The target is a PhzF family phenazine biosynthesis protein from Pseudomonadota.

Target sequence: MTTRRFLQLDVFSARPGSGNPLAVVLDAQGLDDAAMQAIARWTKLPETTFVFPAESTHSSYRLRMFSPQKEVPFAGHPSVGTAHAVLEAGLAAPQDGVLVQDGIAGRLPLRVEQRGGNRSIAIRTPRARVAEQVDANDPRLRDALQGWPLGTLPPALMDGGRTWWVVELASEAALRGLQPDWDAIAGLAESTGSMGVFAYARAGAPGANDLAVR

Starting nanobody, numbered sequentially along the chain: EVQLVESGGGLVRAGGSLRLSCAASLRVFGDPSNTMGWFRQDPGKEREFVAAILLAFGLVSYPDSVKGRFTISKDNARNAVYLQMNNLKPEDTAVYYCAVGSGPIGSPEDVDYWGQGTQVTVSS

Modelled complex:
């Protein structure tokens, strides 16, 4: 009878905002896609990760990530949480402070640091790609963007592991003054399978250009 | 009706071993979403998670206090789960309860059905 270690973690719980729950299956060898998807549904958590032995000397371990609905190519907190679980279980050790996860998004390095008994793990996210680009008048966006002072770039559905509608506003003042209709944004997220809207404005002012709005 | 029957408890010296058994009705093993496990309770305290297994896929979890000493397993033919307890310590003395839930179990709030309990006593 094959048994497989299972953990539930709270990632980023020491940072501002709420922690992100994660389930990890450490011994995933032999699970097929249907089994992994069924387990992810059973956990009812936003992501469940599955750890496999490395297939080459160029990586420390392989992983796959699932939401209850589908496989996800990459997400930051599942990568960080899985690296922590792998280290705690002794399944891999960093080389020169680096672990290398091998997943659908490719081989990605994670920096592992130890300070006063605390462990810190960081990963560089893969470059996002445009999944879909649409006219600002697209019917799906209408309610969510109603009354928004849009910039010149067309809205785009961006895929960097999770999908976001990325929307340019006309100015920094427009961004700071934005009063989103959260019910409409939630409806957009649900109907398009996205996380919501990321709004930004192009400006010369430092630090003003990249806000996440959900 | 869900039935859970524990057995295998008893008195053992420190460093010894025991194997607990929980026989479950066919309804429990027929549902692939069911998790079975063990909790334990000292008098006057809340029930403490000890071990769990997801019946369909064999996912197992343990708290640090028993990891490496206790092993949960299942027997589909007998509709039972077992808890092998090795290197027992006096602090393992408790009433051990079999537990069933329809999702992950890790605290008493997650449990849908409890067994009657079986006493484990570890003498020094």
């Amino acid at each position: 009878m094959t048994t497989r270690r299972f953990l539930q973690l709270d990632v980023f719980s020491a940072r501002p905002g709420s922690g992100n729950p994660l389930a990890v299956v450490l011994d995933a060898q032999g699970l097929d896609d249907a089994a992994m998807q069924a387990i992810a549904r059973w956990t009812k958590l936003p992501e469940t990760t599955f750890v496999f032995p490395a297939e080459s000397t160029h990586s420390s371990y392989r992983l796959r990530m699932f939401s209850p609905q589908k496989e996800v190519p990459f997400a930051g907190h599942p990568s960080v949480g899985t690296a922590h679980a792998v280290l705690e279980a002794g399944l891999a050790a960093p080389q020169d402070g680096v672990l290398v996860q091998d997943g659908i998004a490719g081989r990605l390095p994670l920096r592992v640091e130890q300070r006063g008994g605390n462990r810190s793990i960081a990963i560089r996210t893969p470059r996002a790609r445009v999944a879909e680009q649409v006219d600002a008048n697209d019917p799906r966006l209408r309610d969510a963007l109603q009354g928004w002072p849009l910039g010149t770039l067309p809205p785009a559905l961006m895929d960097g592991g999770r999908t976001w509608w990325v929307v340019e506003l006309a100015s920094e003042a427009a961004l700071r003054g934005l009063q989103p209709d959260w019910d409409a944004i939630a409806g957009l997220a649900e109907s398009t399978g996205s996380m919501g809207v990321f709004a930004y404005a192009r400006a010369g002012a430092p630090g003003a250009n990249d806000l996440a709005v959900r | 009706e869900v039935q859970l029957v524990e057995s295998g408890g008893g008195l053992v010296r420190a460093g010894g071993s025991l194997r607990l058994s929980c026989a479950a009705s066919l309804r429990v093993f027929g549902d692939p979403s069911n998790t079975m496990g063990w909790f334990r309770q000292d008098p006057g305290k809340e029930r403490e998670f000890v071990a769990a297994i997801l019946l369909a896929f064999g996912l197992v979890s343990y708290p640090d206090s028993v990891k490496g000493r206790f092993t949960i397993s299942k027997d589909n033919a007998r509709n039972a789960v077992y808890l092998q307890m090795n290197n027992l310590k006096p602090e393992d003395t408790a009433v051990y309860y079999c537990a069933v839930g329809s999702g992950p179990i890790g605290s008493p709030e997650d449990v849908d059905y409890w067994g009657q309990g079986t006493q484990v006593t570890v003498s020094s």

Every structure and every effect on binding described here is predicted by computation, not measured.

The first mutant, F57M in the binder's CDR2, is computed to be strongly unfavorable. In the starting design, Phe57 lies against the target's helical residues Ala35, Ala38 and Ile39. With methionine there, the complex cannot be placed reliably, so there are no new contacts to compare. A flat ring may cover these small hydrophobic side chains better than a flexible chain can. The starting design remains the incumbent, the best design so far.

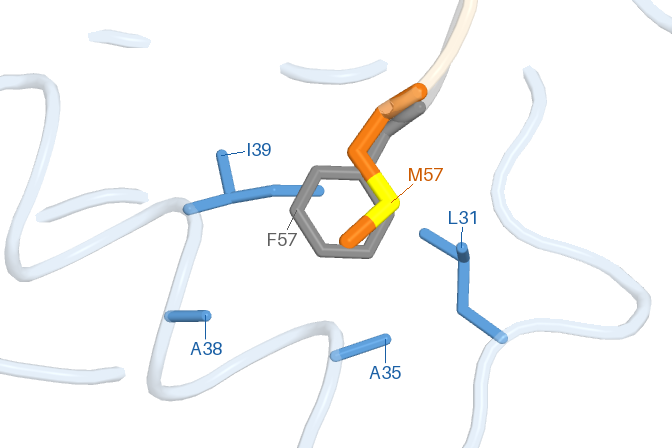
F57M near target Leu31, Ala35, Ala38 and Ile39, with the old side chain in gray, the new one in orange and target residues in blue. Each close-up shows one of several predicted models, with close polar atoms joined by dashes; the text follows the consensus of the predictions, so the two can differ.

With P104R, in CDR3, the modelled interaction gets weaker. Pro104 rests on target Trp42 and Thr43. Arginine keeps those contacts, reaches Phe6 and Leu45, and hydrogen-bonds to Gln8 and the backbone of Thr43. Added contacts need not mean a better design: the cost may lie in confining a long, charged side chain or in losing proline's restraint on the loop.

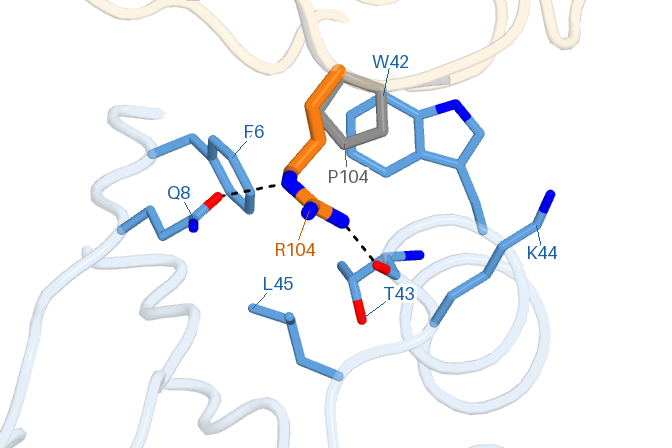
P104R with target Phe6, Gln8, Trp42, Thr43 and Leu45.

L54I, in CDR2, makes the modelled interaction much weaker. Leu54 touches target Trp42, whereas the isoleucine mutant yields no trustworthy bound structure. The two residues are isomers, which points to shape as the cause. Isoleucine branches at the beta carbon, right beside the backbone, and this site may not accommodate that.

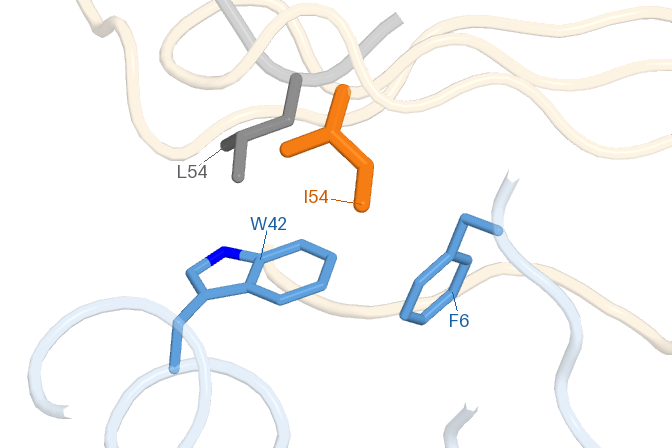
L54I beside target Phe6 and Trp42.

The CDR2 double mutant L59V+V60L is computed to be highly unfavorable. Leu59 sits among target Arg4, Phe6, Val25 and Ile39, where strands meet a helix. Val60 touches target Thr3 and pairs its backbone with those of Arg4 and Phe6, as neighboring strands do in a sheet. The mutant has no dependable docked arrangement. Shortening residue 59 could leave a gap, and enlarging residue 60 could disturb the pairing, but the two effects cannot be separated.

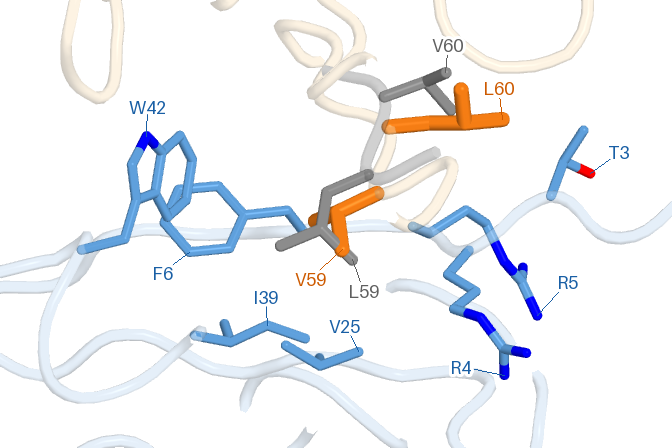
L59V+V60L with target Thr3, Arg4, Phe6, Val25 and Ile39.

P104A weakens the modelled interaction. Alanine still touches target Trp42 but loses the contact that proline makes with Thr43. Since both a small replacement and a large one fall short, proline's ring probably offers a useful combination of compact fit and stiffness. The starting design is still the incumbent.

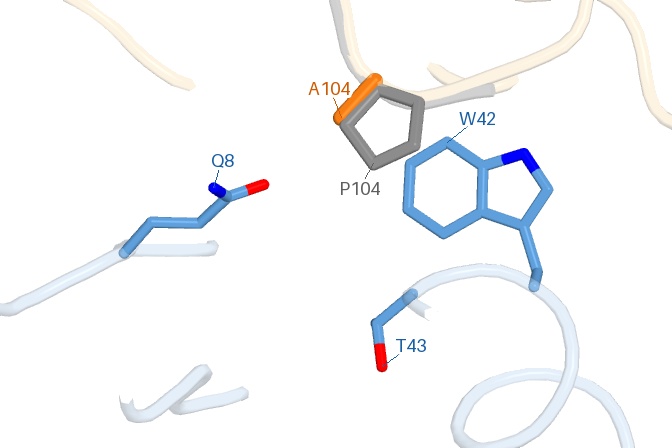
P104A near target Gln8, Trp42 and Thr43.

F57Y is computed to be favorable, and this mutant becomes the incumbent. Tyr57 covers the same target residues as phenylalanine, namely Ala35, Ala38 and Ile39. That agrees with the idea that this helix face suits an aromatic ring. The added hydroxyl has no evident hydrogen-bond partner on the target, however, so the contacts do not explain the gain.

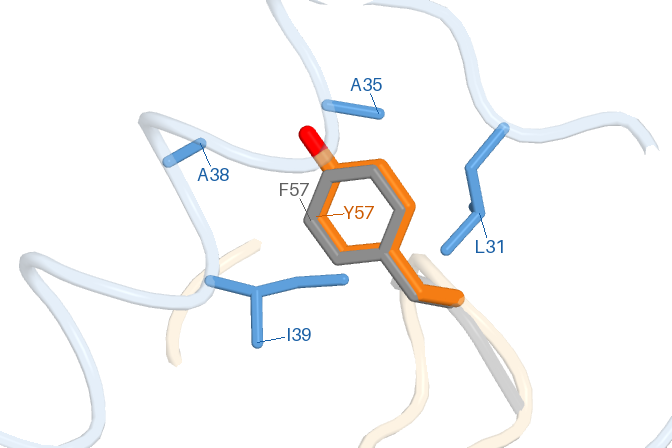
F57Y against target Leu31, Ala35, Ala38 and Ile39.

P104R, now made alongside Tyr57, is again computed to be unfavorable. As before, arginine extends beyond target Trp42 and Thr43 to Phe6 and Leu45, with hydrogen bonds to Gln8 and the Thr43 backbone. The change in CDR2 has not altered the preference for proline over arginine in CDR3.

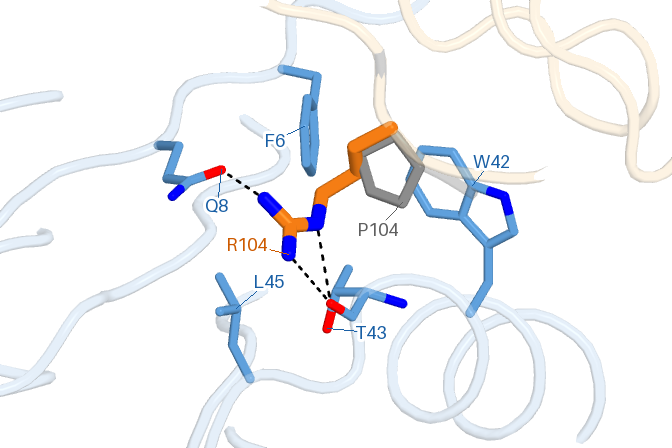
P104R among target Phe6, Gln8, Trp42, Thr43 and Leu45.

The modelled interaction gets weaker with L59I. Isoleucine retains leucine's contacts with target Arg4, Phe6, Val25 and Ile39 and adds Trp42, which binder Thr35 now touches too. These contacts do not account for the loss. One possibility is that a beta-branched residue fits poorly at position 59, which would also be consistent with the earlier double mutant containing valine. Leu59 stays.

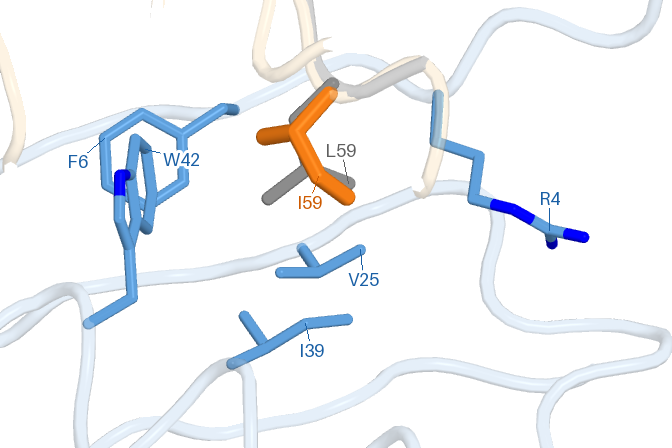
L59I surrounded by target Arg4, Phe6, Val25, Ile39 and Trp42.

With L54M the modelled interaction gets stronger, and the incumbent now carries L54M+F57Y. Methionine leans on target Trp42, as leucine does, but the surroundings shift. Binder Leu59 gains contact with Trp42 and binder Pro104 with target Phe6, while Tyr57 loses target Ala38. An unbranched, adaptable chain may let the interface settle around the tryptophan's indole ring. This reading fits the whole order at position 54: methionine first, leucine next, and beta-branched isoleucine far behind.

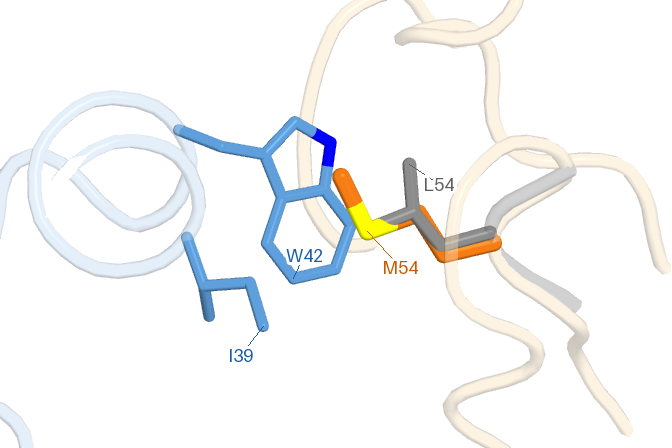
L54M next to target Ile39 and Trp42.

G58S, in CDR2, is computed to be roughly neutral. Gly58 forms a main-chain hydrogen bond with the backbone of target Arg4. Serine preserves it and adds a contact with target Thr3. There appears to be room for a small side chain, but it brings no clear benefit, and the incumbent keeps glycine.

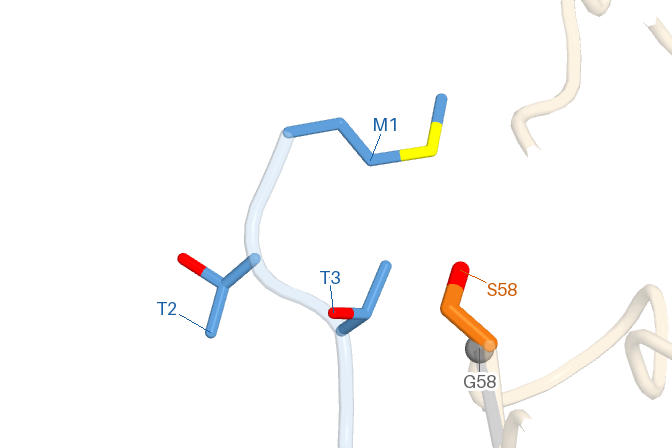
G58S near target Met1, Thr2 and Thr3.

Y57I is computed to be very unfavorable. The incumbent's Tyr57 lies on target Ala35 and Ile39, and with isoleucine no reliable binding mode emerges. Hydrophobic character alone seems insufficient here, perhaps because a compact, branched side chain cannot span the surface that a ring does.

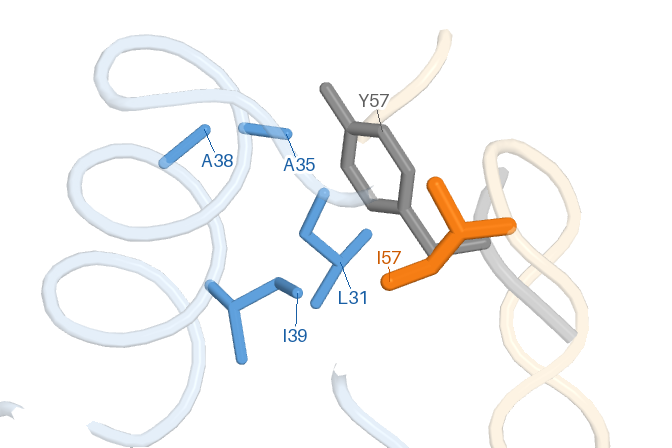
Y57I facing target Leu31, Ala35, Ala38 and Ile39.

Y57L leaves the modelled interaction far weaker. Removing the ring from target Ala35 and Ile39 again makes the binder's placement uncertain. Leucine has no beta branch, so that feature cannot be the general explanation at this position. Methionine, isoleucine and leucine all do badly where phenylalanine and tyrosine support the complex, and the simplest inference is a need for an aromatic side chain.

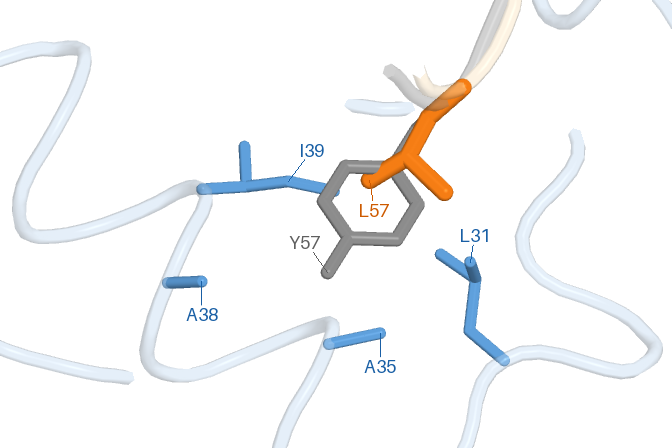
Y57L facing target Leu31, Ala35, Ala38 and Ile39.

S33M+G58S, spanning CDR1 and CDR2, is computed to be favorable, and both edits pass into the incumbent. Ser33 hydrogen-bonds through its backbone to target Trp42. Met33 keeps that bond and also lays its side chain against Trp42 and Ala38. Ser58 again touches target Thr3 while holding the backbone bond to Arg4. Elsewhere, binder Tyr57 reaches target Leu31, and binder Ser61 gains a hydrogen bond to the backbone of target Phe6.

Because G58S alone makes little difference on the same background, the gain probably comes from methionine's hydrophobic cover of the helix. S33M is not tested alone, so the two edits might also cooperate.

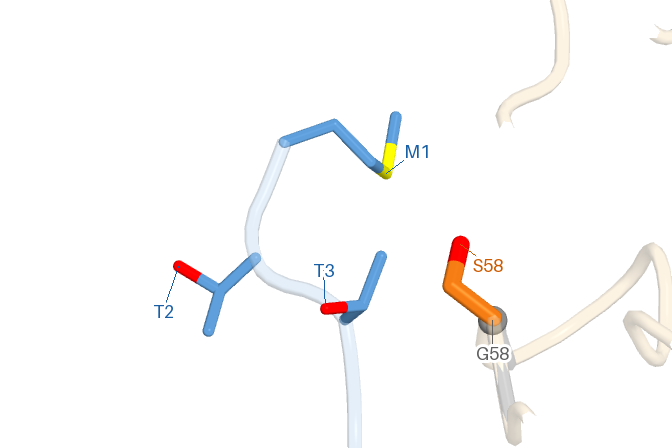
The G58S edit with target Met1, Thr2 and Thr3.

The modelled interaction becomes much weaker with V60R. Arginine retains valine's contact with target Thr3 and its backbone pairing with Arg4 and Phe6, and even adds a hydrogen bond to Thr3. Nearby, however, binder Ser58 loses both its contact with Thr3 and its backbone bond to Arg4. The long, charged chain seems to fray the strand pairing, for which compact, strand-favoring valine is well suited. Val60 is retained.

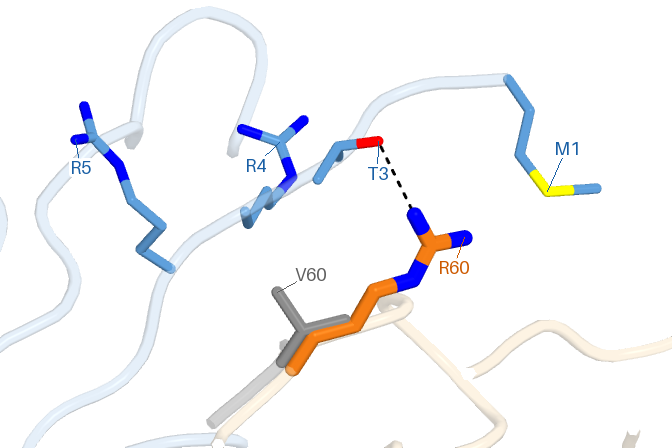
V60R alongside target Met1, Thr3, Arg4 and Arg5.

M33I+G103L, in CDR1 and CDR3, is computed to be unfavorable. Ile33 makes no persistent contact with the target, giving up methionine's hold on Ala38 and Trp42 as well as the backbone hydrogen bond. Gly103 only grazes target Trp42, whereas Leu103 lies against target Lys44. The backbone of binder Ser102 gains a hydrogen bond to Trp42, and binder Tyr57 loses target Leu31. The losses around residue 33 plausibly outweigh the gains in CDR3, but neither edit can be blamed alone, and neither is kept.

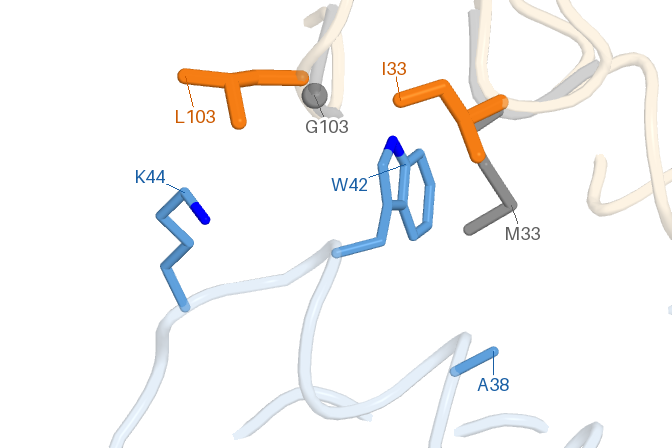
M33I+G103L with target Ala38, Trp42 and Lys44.

The best design overall is S33M+L54M+F57Y+G58S. Its interface is predicted with confidence, and its modelled interaction is much stronger than that of the starting design.

Final sequence: EVQLVESGGGLVRAGGSLRLSCAASLRVFGDPMNTMGWFRQDPGKEREFVAAIMLAYSLVSYPDSVKGRFTISKDNARNAVYLQMNNLKPEDTAVYYCAVGSGPIGSPEDVDYWGQGTQVTVSS

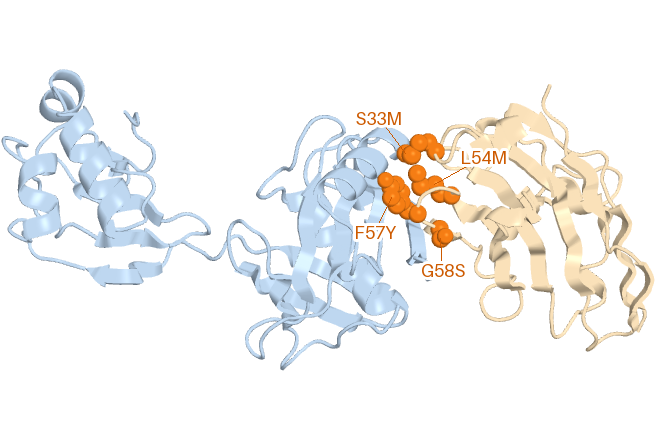
The whole final complex, with the target in pale blue, the binder in pale orange and the side chains that differ from the start as orange spheres.

The predictions favor a binder that pairs with the target's N-terminal strand while covering the neighboring helix. Along the strand, binder residues 58 and 60 supply backbone hydrogen bonds, both to target Arg4 and the latter to Phe6 as well, and Ser61 also bonds to the Phe6 backbone. Position 58 accepts glycine or serine, position 60 does best with valine among the residues tried, and position 59 prefers leucine for the hydrophobic patch between strands and helix. At the edge, framework Lys74 touches target Met1.

On the helix, the predictions favor an aromatic ring at binder position 57, preferably tyrosine, over target Ala35 and Ile39 and reaching the loop residue Leu31. Target Trp42 is the hub. It is best surrounded by flexible, unbranched methionine at binder position 54 and probably at 33, together with Leu59, a compact proline at 104 and a hydrogen bond from Thr35.

The same predictions argue against aliphatic residues at 57, beta-branched residues at 54 and 59, arginine at 60, alanine or arginine at 104, and isoleucine at 33 combined with leucine at 103. On this surface, they favor side chains of a suitable shape and intact backbone pairing over simply adding contacts.